Student: The target is phosphocarrier protein NPr from Tautonia, and the binder is a nanobody; both are numbered sequentially along the chains shown, not by an antibody scheme.
Target sequence: MPSDLRDPRHPAAPPGGRRRTGPPMSQDPHLARRRVEITNAYGLHLRPAEKFVGLAGRFVAEVRVRHEGREFNGKSILDLMSLAAECGTWLEVEALGPDAEAAVAALAELVAARFGEEANPAPCPPPATDPGPAGGLRP
Starting nanobody: QVQLVESGGGLVQPGGRLRLSCAASGFTSSFFIMQWYRQSPGTERELVAAIIVGYGITDYGDSVKGRFTISRDNAKTTVYLEMNSLKPEDTATYYCSATKGSKTYWGRGTQVTVSS

Predicted starting complex, target first:
Amino acid sequence: MPSDLRDPRHPAAPPGGRRRTGPPMSQDPHLARRRVEITNAYGLHLRPAEKFVGLAGRFVAEVRVRHEGREFNGKSILDLMSLAAECGTWLEVEALGPDAEAAVAALAELVAARFGEEANPAPCPPPATDPGPAGGLRP
Amino acid sequence: QVQLVESGGGLVQPGGRLRLSCAASGFTSSFFIMQWYRQSPGTERELVAAIIVGYGITDYGDSVKGRFTISRDNAKTTVYLEMNSLKPEDTATYYCSATKGSKTYWGRGTQVTVSS
């Protein structure tokens, strides 16, 4: 059983996914990205998700949210609710379109403002590593 | 430095109207979000209304949807709460808040009392 397939010194080469644009440009002027951290105590629940979708909808650009290799439509409330990002989760917000930079900047600021929720939280609790119930196995 | 001053509170009969104002001073740029919260004695603060200032995107607490309207002035430094069809359960201290980045500022509150 080759467990060495998880060796980080052997990065998985992207299989022939050649969906890149044609000649390399230094930057696509209509593509923007920003990493953001969810710091709301209850994470990206319905009310923050509605604000995110509402704001994203003000821009022509497509908006995508990426987490752990999964991609979510940033203009879809159902997608963002299925993402279920908890406090402490890092996401990548990506926009593609004529107003991509403005979209990413606005959305990043909304996340930094914690969607207008509580302003003085303790740091997010560490992510739960056990699938345990409330109370955990170690107090 | 940054100060938020609420005004427009008072005593009004059920079914009446009030308009609250929140003026910000001591800050040279627009806040990203401005909000109204309210609190009755013995309860937690609850969101009444919010506006993402630069984009005019609004949010309302469920109990005030359709009755209250949040808006802002062109300078984006004053936010208003138009309250219609007021009910006794709207009686509370109303607080303005404003957020830029991760920093949130609060006003001292204005009392609204809805009573016969």

Tutor: Every structure and every verdict on binding here is computed, and nothing was measured.

Student: The starting design is the first reference. Trial 1 makes F32Y and I33R, both in CDR1. Phe32 packs on the target's Glu109 and Leu110, and Ile33 on its Ala113, Phe115 and Gly116. What happens?

Tutor: The pair comes out far behind in the prediction, so the reference stays. The model no longer settles on one placement for the binder, leaving no new contacts to read. A likely factor is Arg33, which brings a charge to a largely nonpolar patch, but the trial can't separate it from Tyr32.

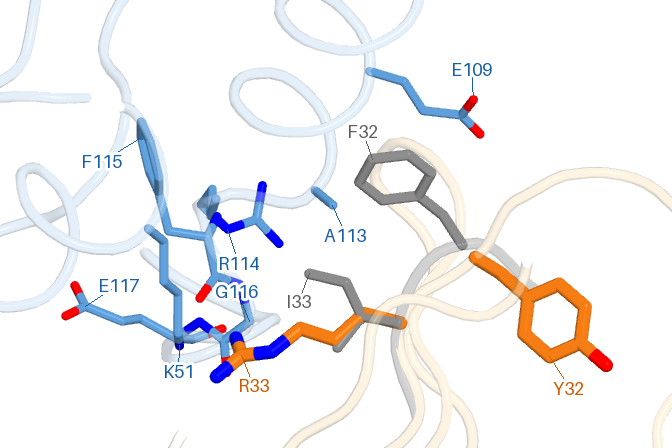
Close-up of F32Y and I33R laid onto the earlier pose, with old side chains gray, new ones orange and target residues, including Glu109, Ala113 and Phe115, blue. Only one of the repeated predictions is pictured each time, with dashes for its possible hydrogen bonds; the text goes by what most predictions agree on, which may be fewer bonds.

Student: Trial 2 pairs F32M with D59L. Phe32 is as before, and Asp59 in CDR2 forms salt bridges with the target's Arg47 and Lys51. Does the pair help?

Tutor: No, the modelled interface deteriorates badly, again without a dependable pose. Leu59 has no charge to offer two basic residues, which probably hurts, though Met32 may share the blame.

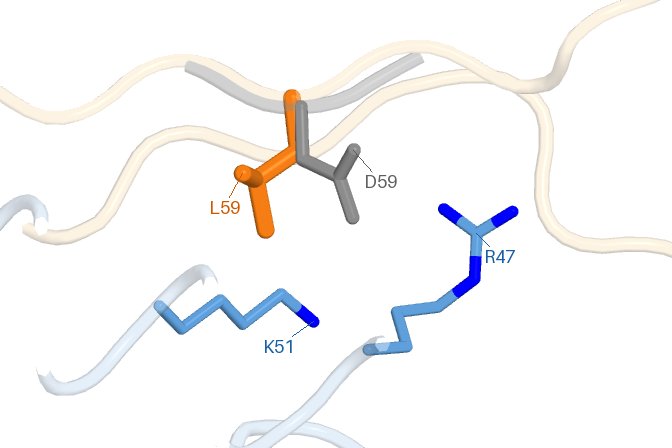
Close-up of D59L laid onto the earlier pose, with the target's Arg47 and Lys51.

Student: Trial 3 is a single mutation, Y55G. In CDR2, Tyr55 packs on the target's Leu55, Phe59 and Ala106, and its backbone hydrogen-bonds to Arg58. How does glycine do?

Tutor: Far worse than the reference, which is kept. The prediction can't place the binder with any certainty. Since this mutation stands alone, the loss belongs to it: glycine has no side chain to cover that nonpolar surface, the probable cause.

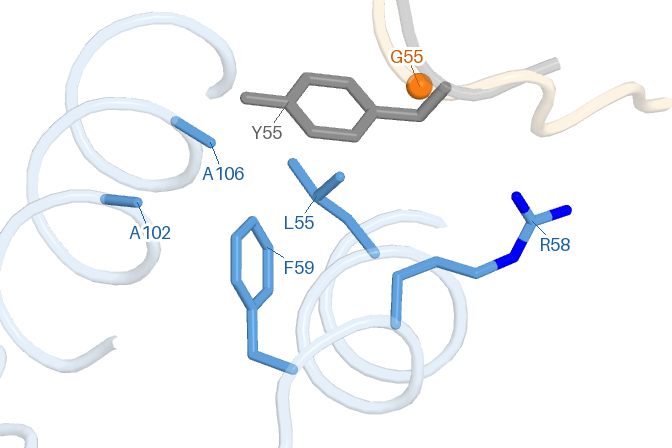
Close-up of Y55G laid onto the earlier pose, with the target's Leu55, Arg58, Phe59 and Ala106 among the residues drawn.

Student: Trial 4 returns to Asp59, the partner of the target's Arg47 and Lys51, with D59R alone. What does a reversed charge do?

Tutor: It falls a long way behind in the prediction, and no trustworthy binding pose emerges. Arg59 would presumably repel the two basic residues that Asp59 attracts. The reference is unchanged.

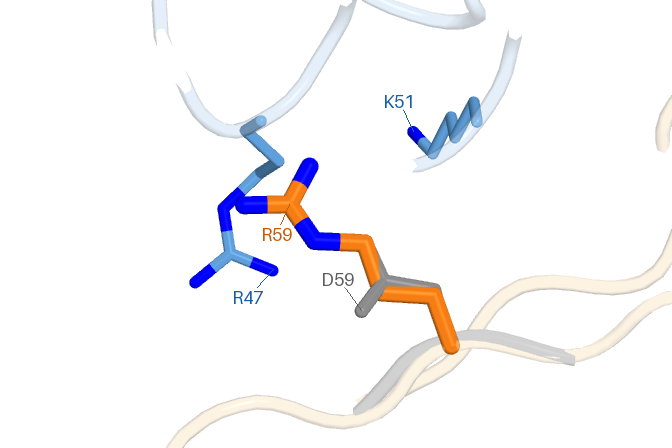
Close-up of D59R laid onto the earlier pose, with the target's Arg47 and Lys51.

Student: Trial 5 combines I57W in CDR2 with S102V in CDR3. Ile57 packs on the target's Leu55 and Arg58, while Ser102 only grazes Ala112 and Arg114. Is a larger side chain at 57 useful?

Tutor: Not in this pair, which comes out far behind, its pose too uncertain to interpret. Trp57 may be too bulky for the space Ile57 fills, but Val102 changed as well, so that remains a guess.

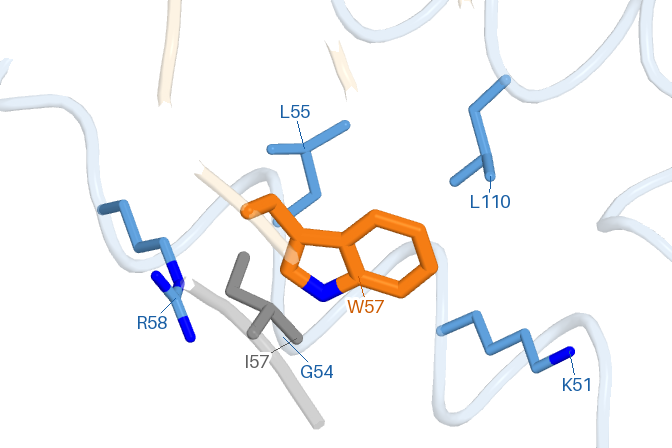
Close-up of I57W, with the target's Gly54, Leu55, Arg58 and Leu110 among the residues drawn.

Student: Trial 6 changes CDR3 twice, with T99I and S102Y. Thr99 packs on the target's Ala113, and Ser102 has only slight contact with Ala112 and Arg114. Where does this land?

Tutor: This one comes out ahead, so both mutations carry forward in a new reference. Ile99 still packs on Ala113, and Tyr102 now packs on Ala112, although Ile33 loses its packing on Phe115. More nonpolar surface beside the two alanines is a plausible reason; how much each mutation contributes is unknown.

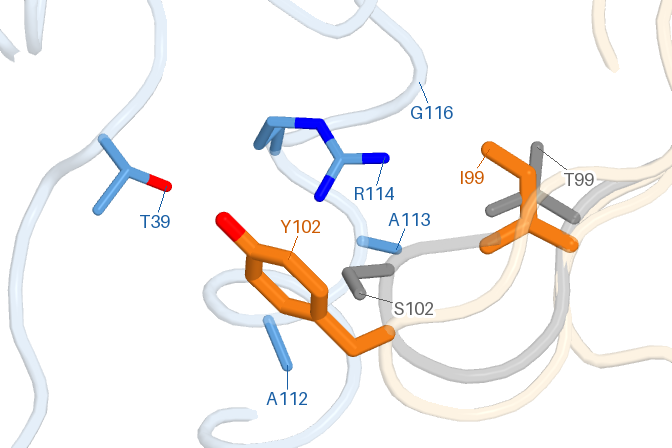
Close-up of T99I and S102Y, with the target's Ala112, Ala113, Arg114 and Gly116 among the residues drawn.

Student: Trial 7 tests Y55V on that reference. Tyr55 still covers the target's Leu55, Phe59 and Ala106. Can a smaller nonpolar residue stand in?

Tutor: Apparently not: the prediction drops sharply and gives no reliable pose. Valine is nonpolar but much smaller than tyrosine and not aromatic, so it probably covers too little. The reference stays.

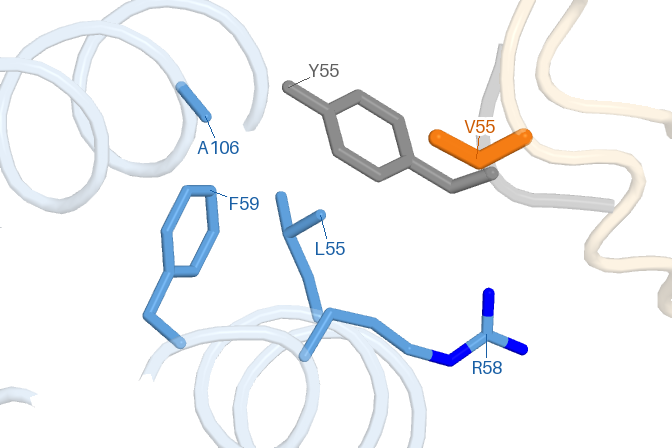
Close-up of Y55V laid onto the earlier pose, with the target's Leu55, Arg58, Phe59 and Ala106.

Student: Trial 8 makes I33F in CDR1 and G101H in CDR3. Ile33 lightly touches the target's Leu110, Ala113, Phe115 and Gly116; Gly101 lightly touches Glu109, Ala112 and Ala113. Does more bulk pay off?

Tutor: The modelled interface deteriorates greatly, even though Phe33 packs on all four of Ile33's neighbours plus Lys51. His101 gains nothing over glycine. The binder shifts, and two contacts vanish: Tyr37's hydrogen bond to the backbone of Gly116 and Lys100's salt bridge with Glu109. The added bulk may force that shift, but the pair can't show which residue does it.

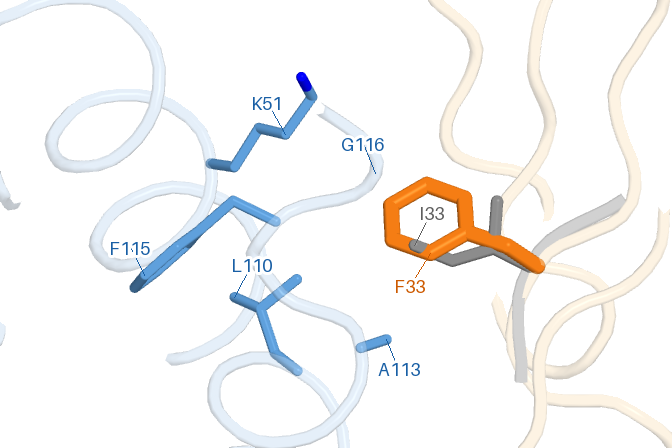
Close-up of I33F with the old binder laid onto the new pose, and the target's Lys51, Leu110, Ala113, Phe115 and Gly116.

Student: Trial 9 pairs S30R in CDR1 with Y102K in CDR3. Ser30 has no steady contact with the target, and Tyr102 packs on Ala112. What does the prediction say?

Tutor: The pair comes out ahead, and the new reference carries both. Yet the contacts hardly change: Arg30 still touches nothing steadily, and Lys102 packs on Ala112 as Tyr102 did. They don't explain the gain or show which mutation brings it.

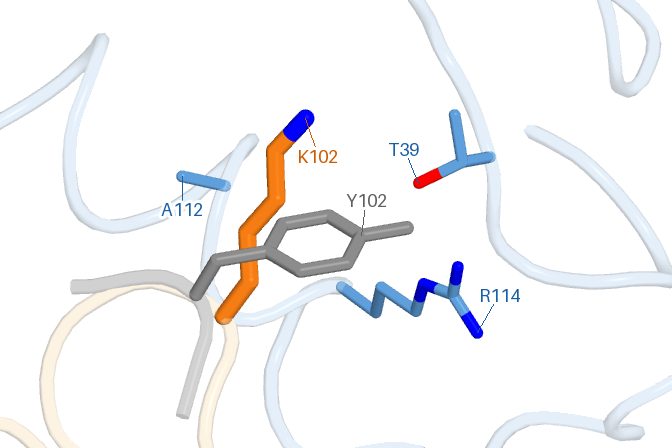
Close-up of Y102K, with the target's Thr39, Ala112 and Arg114.

Student: Trial 10 makes F32R and I57Y. Phe32 packs on the target's Glu109 and Leu110, and Ile57 on Leu55 and Arg58. Could arginine use Glu109?

Tutor: If it can, that isn't enough, because the pair ends up far behind with no settled pose. Arg32 gives up the aromatic ring that packs on Leu110, a possible reason, but Tyr57 could matter just as much. Neither is kept.

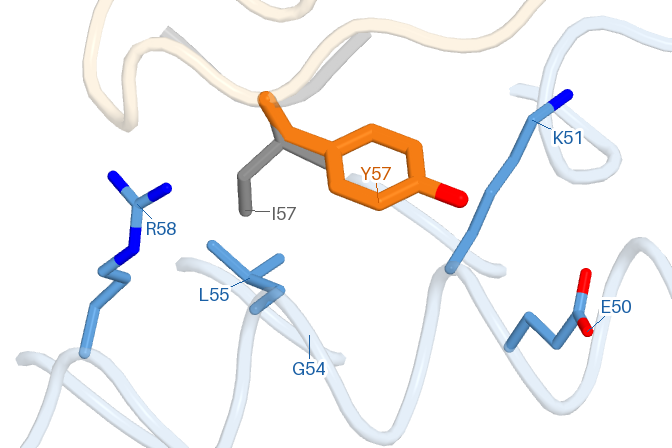
Close-up of I57Y laid onto the earlier pose, with the target's Lys51, Gly54, Leu55 and Arg58 among the residues drawn.

Student: Trial 11 joins Y55S to K102R. Tyr55 packs on the target's Leu55, Arg58, Phe59 and Ala106, and Lys102 on Ala112. How does it compare?

Tutor: Much worse than the reference, with the binder's placement left unclear. Serine is small and polar, a poor substitute for tyrosine on a mostly nonpolar surface. That probably contributes, though Arg102's share is unknown.

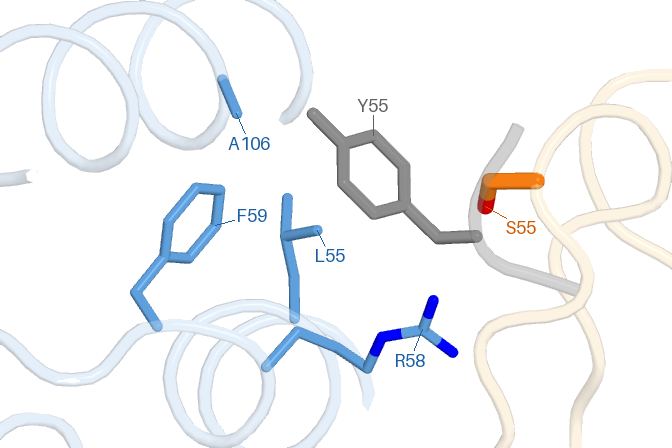
Close-up of Y55S, with the target's Leu55, Arg58, Phe59 and Ala106.

Student: Trial 12 puts I57G with G101H. Ile57 packs on the target's Leu55 and Arg58; Gly101 makes only light contact with Glu109, Ala112 and Ala113. What follows?

Tutor: Another large drop, and no pose worth reading. Gly57 has no side chain to pack on Leu55, which is the likelier weakness, but His101 came with it. The reference holds.

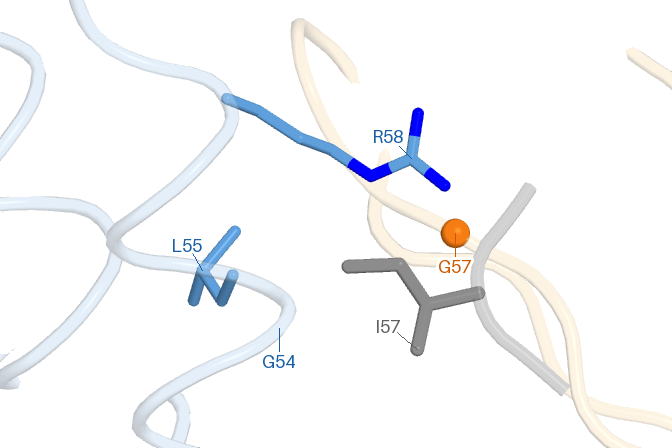
Close-up of I57G, with the target's Gly54, Leu55 and Arg58.

Student: Trial 13 combines I52R and D59E, both in CDR2. Ile52 lightly touches the target's Leu110, and Asp59 has its salt bridges with Arg47 and Lys51. Glutamate keeps the charge, so is the pair tolerated?

Tutor: No, it comes out far behind, and the model finds no convincing pose. Arg52 places a charge near nonpolar Leu110, a possible cause. Glu59's longer side chain can't be ruled out either.

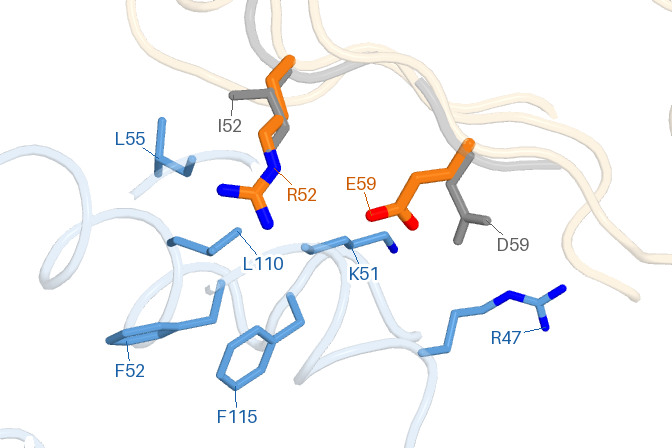
Close-up of I52R and D59E laid onto the earlier pose, with the target's Arg47, Lys51 and Leu110 among the residues drawn.

Student: Trial 14 makes Y55L and G56Y. Tyr55 has the same four packing partners on the target, and Gly56 just touches Arg58. Is leucine large enough?

Tutor: The pair is far behind in the prediction, with no clear pose. Leucine is nonpolar but lacks the aromatic ring, which may be what counts, though Tyr56 adds bulk next door and clouds the verdict.

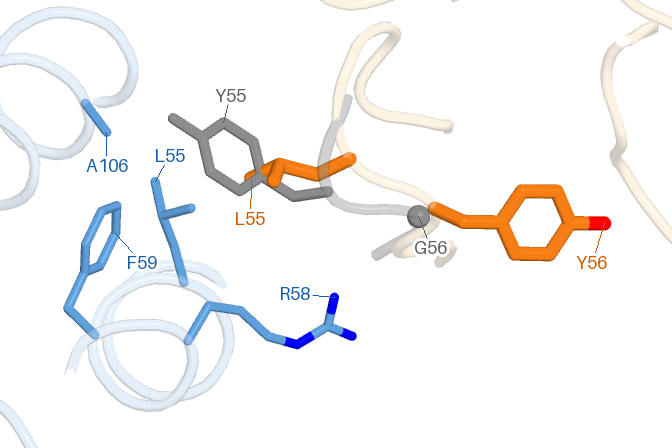
Close-up of Y55L and G56Y laid onto the earlier pose, with the target's Leu55, Arg58, Phe59 and Ala106.

Student: Trial 15 is G54K alone, in CDR2. Gly54 has no steady contact with the target. Does anything change?

Tutor: The modelled interface improves, and G54K joins the reference. Lys54 makes no steady contact either, so the gain is the mutation's own, but the contacts leave it unexplained.

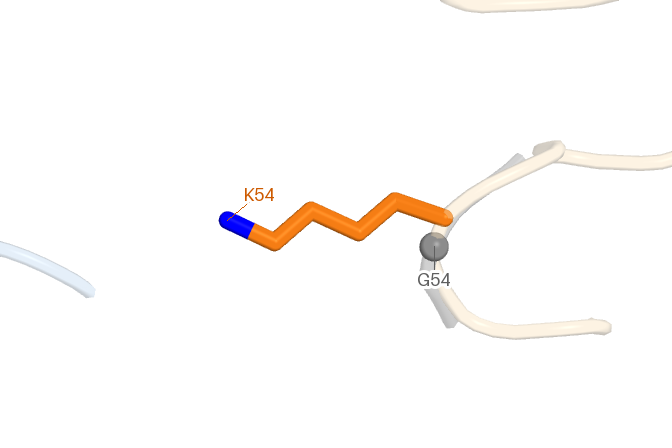
Close-up of G54K with the old binder laid onto the new pose, where no target residue is close enough to be drawn.

Student: Trial 16 makes F32M and Q35S in CDR1. Phe32 packs on the target's Glu109 and Leu110; Gln35's side chain hydrogen-bonds to the backbone of Gly116. What is the result?

Tutor: Far behind the reference. Met32 keeps both contacts and adds Ala113, but Ser35 touches nothing steadily, and the pose shifts. Serine's shorter side chain probably can't replace glutamine's hydrogen bond, though the two mutations aren't separated.

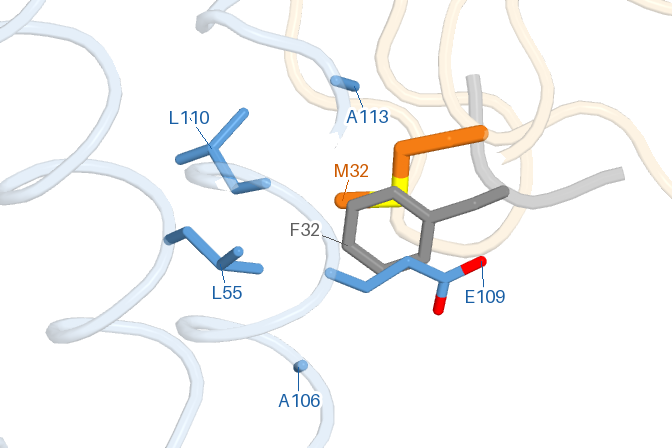
Close-up of F32M, with the target's Glu109, Leu110 and Ala113 among the residues drawn.

Student: Trial 17 pairs K54E with K102R. Lys54 has no steady contact, and Lys102 lightly touches the target's Ala112. How does it fare?

Tutor: It comes out far behind. Glu54 still contacts nothing steadily, while Arg102 sits close to Arg114, where like charges should repel. The pose shifts: Phe31 takes over the packing on Glu109 and Leu110 from Phe32, and Tyr37's hydrogen bond to Gly116 is lost. Either mutation could be responsible.

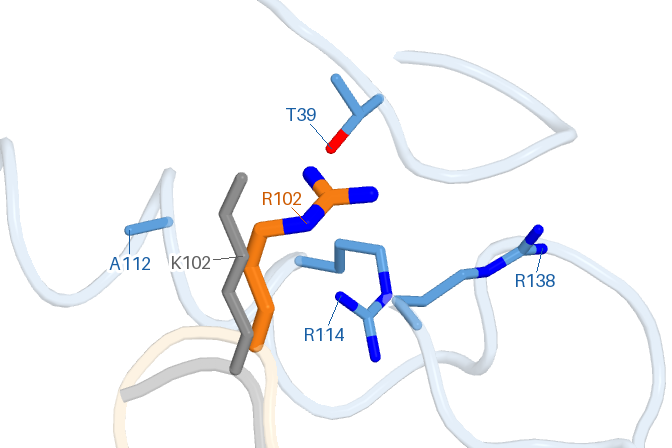
Close-up of K102R, with the target's Ala112 and Arg114 among the residues drawn.

Student: Which design is the overall best, then?

Tutor: The reference set by G54K. It carries S30R, G54K, T99I and S102K, the last reached by way of tyrosine, and it is predicted to be far better than the start.
Final nanobody: QVQLVESGGGLVQPGGRLRLSCAASGFTSRFFIMQWYRQSPGTERELVAAIIVKYGITDYGDSVKGRFTISRDNAKTTVYLEMNSLKPEDTATYYCSAIKGKKTYWGRGTQVTVSS

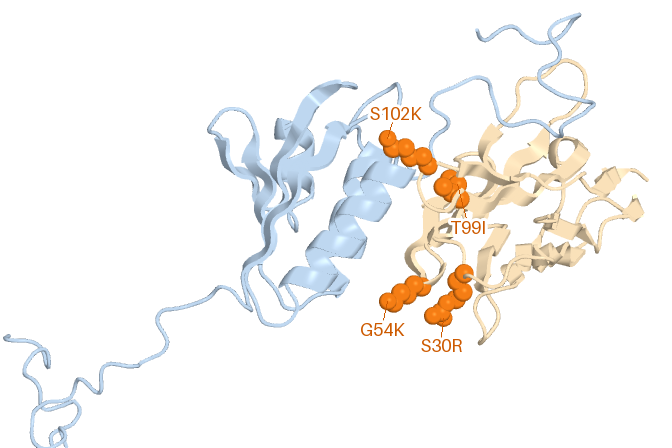
The whole final complex, target pale blue and binder pale orange, with the side chains that differ from the start as orange spheres.

Student: What does this target want from a binder?

Tutor: The predictions favor a broad aromatic at 55, over the target's Leu55, Phe59 and Ala106. Glycine and valine each fail there alone, and serine and leucine fail in pairs. They favor an acid at 59, facing Arg47 and Lys51: arginine alone is heavily penalized, and even glutamate falls behind, though alongside I52R. Asp62 also pairs with Arg47 in the final model.

With less certainty, because every test was paired, they favor keeping Phe32 on Glu109 and Leu110, a modest nonpolar residue at 33 and at 57, and Gln35 for its hydrogen bond to Gly116. Tyr37 bonds to the same backbone but was never varied. In CDR3, nonpolar Ile99 suits Ala113, and Lys102 is favored over arginine, again only from paired trials. Lys54 helps for reasons the contacts don't show.

What to avoid is a basic residue at 59, a small one at 55 and, more tentatively, a charge at 33 or 52 or extra bulk at 33 or 57.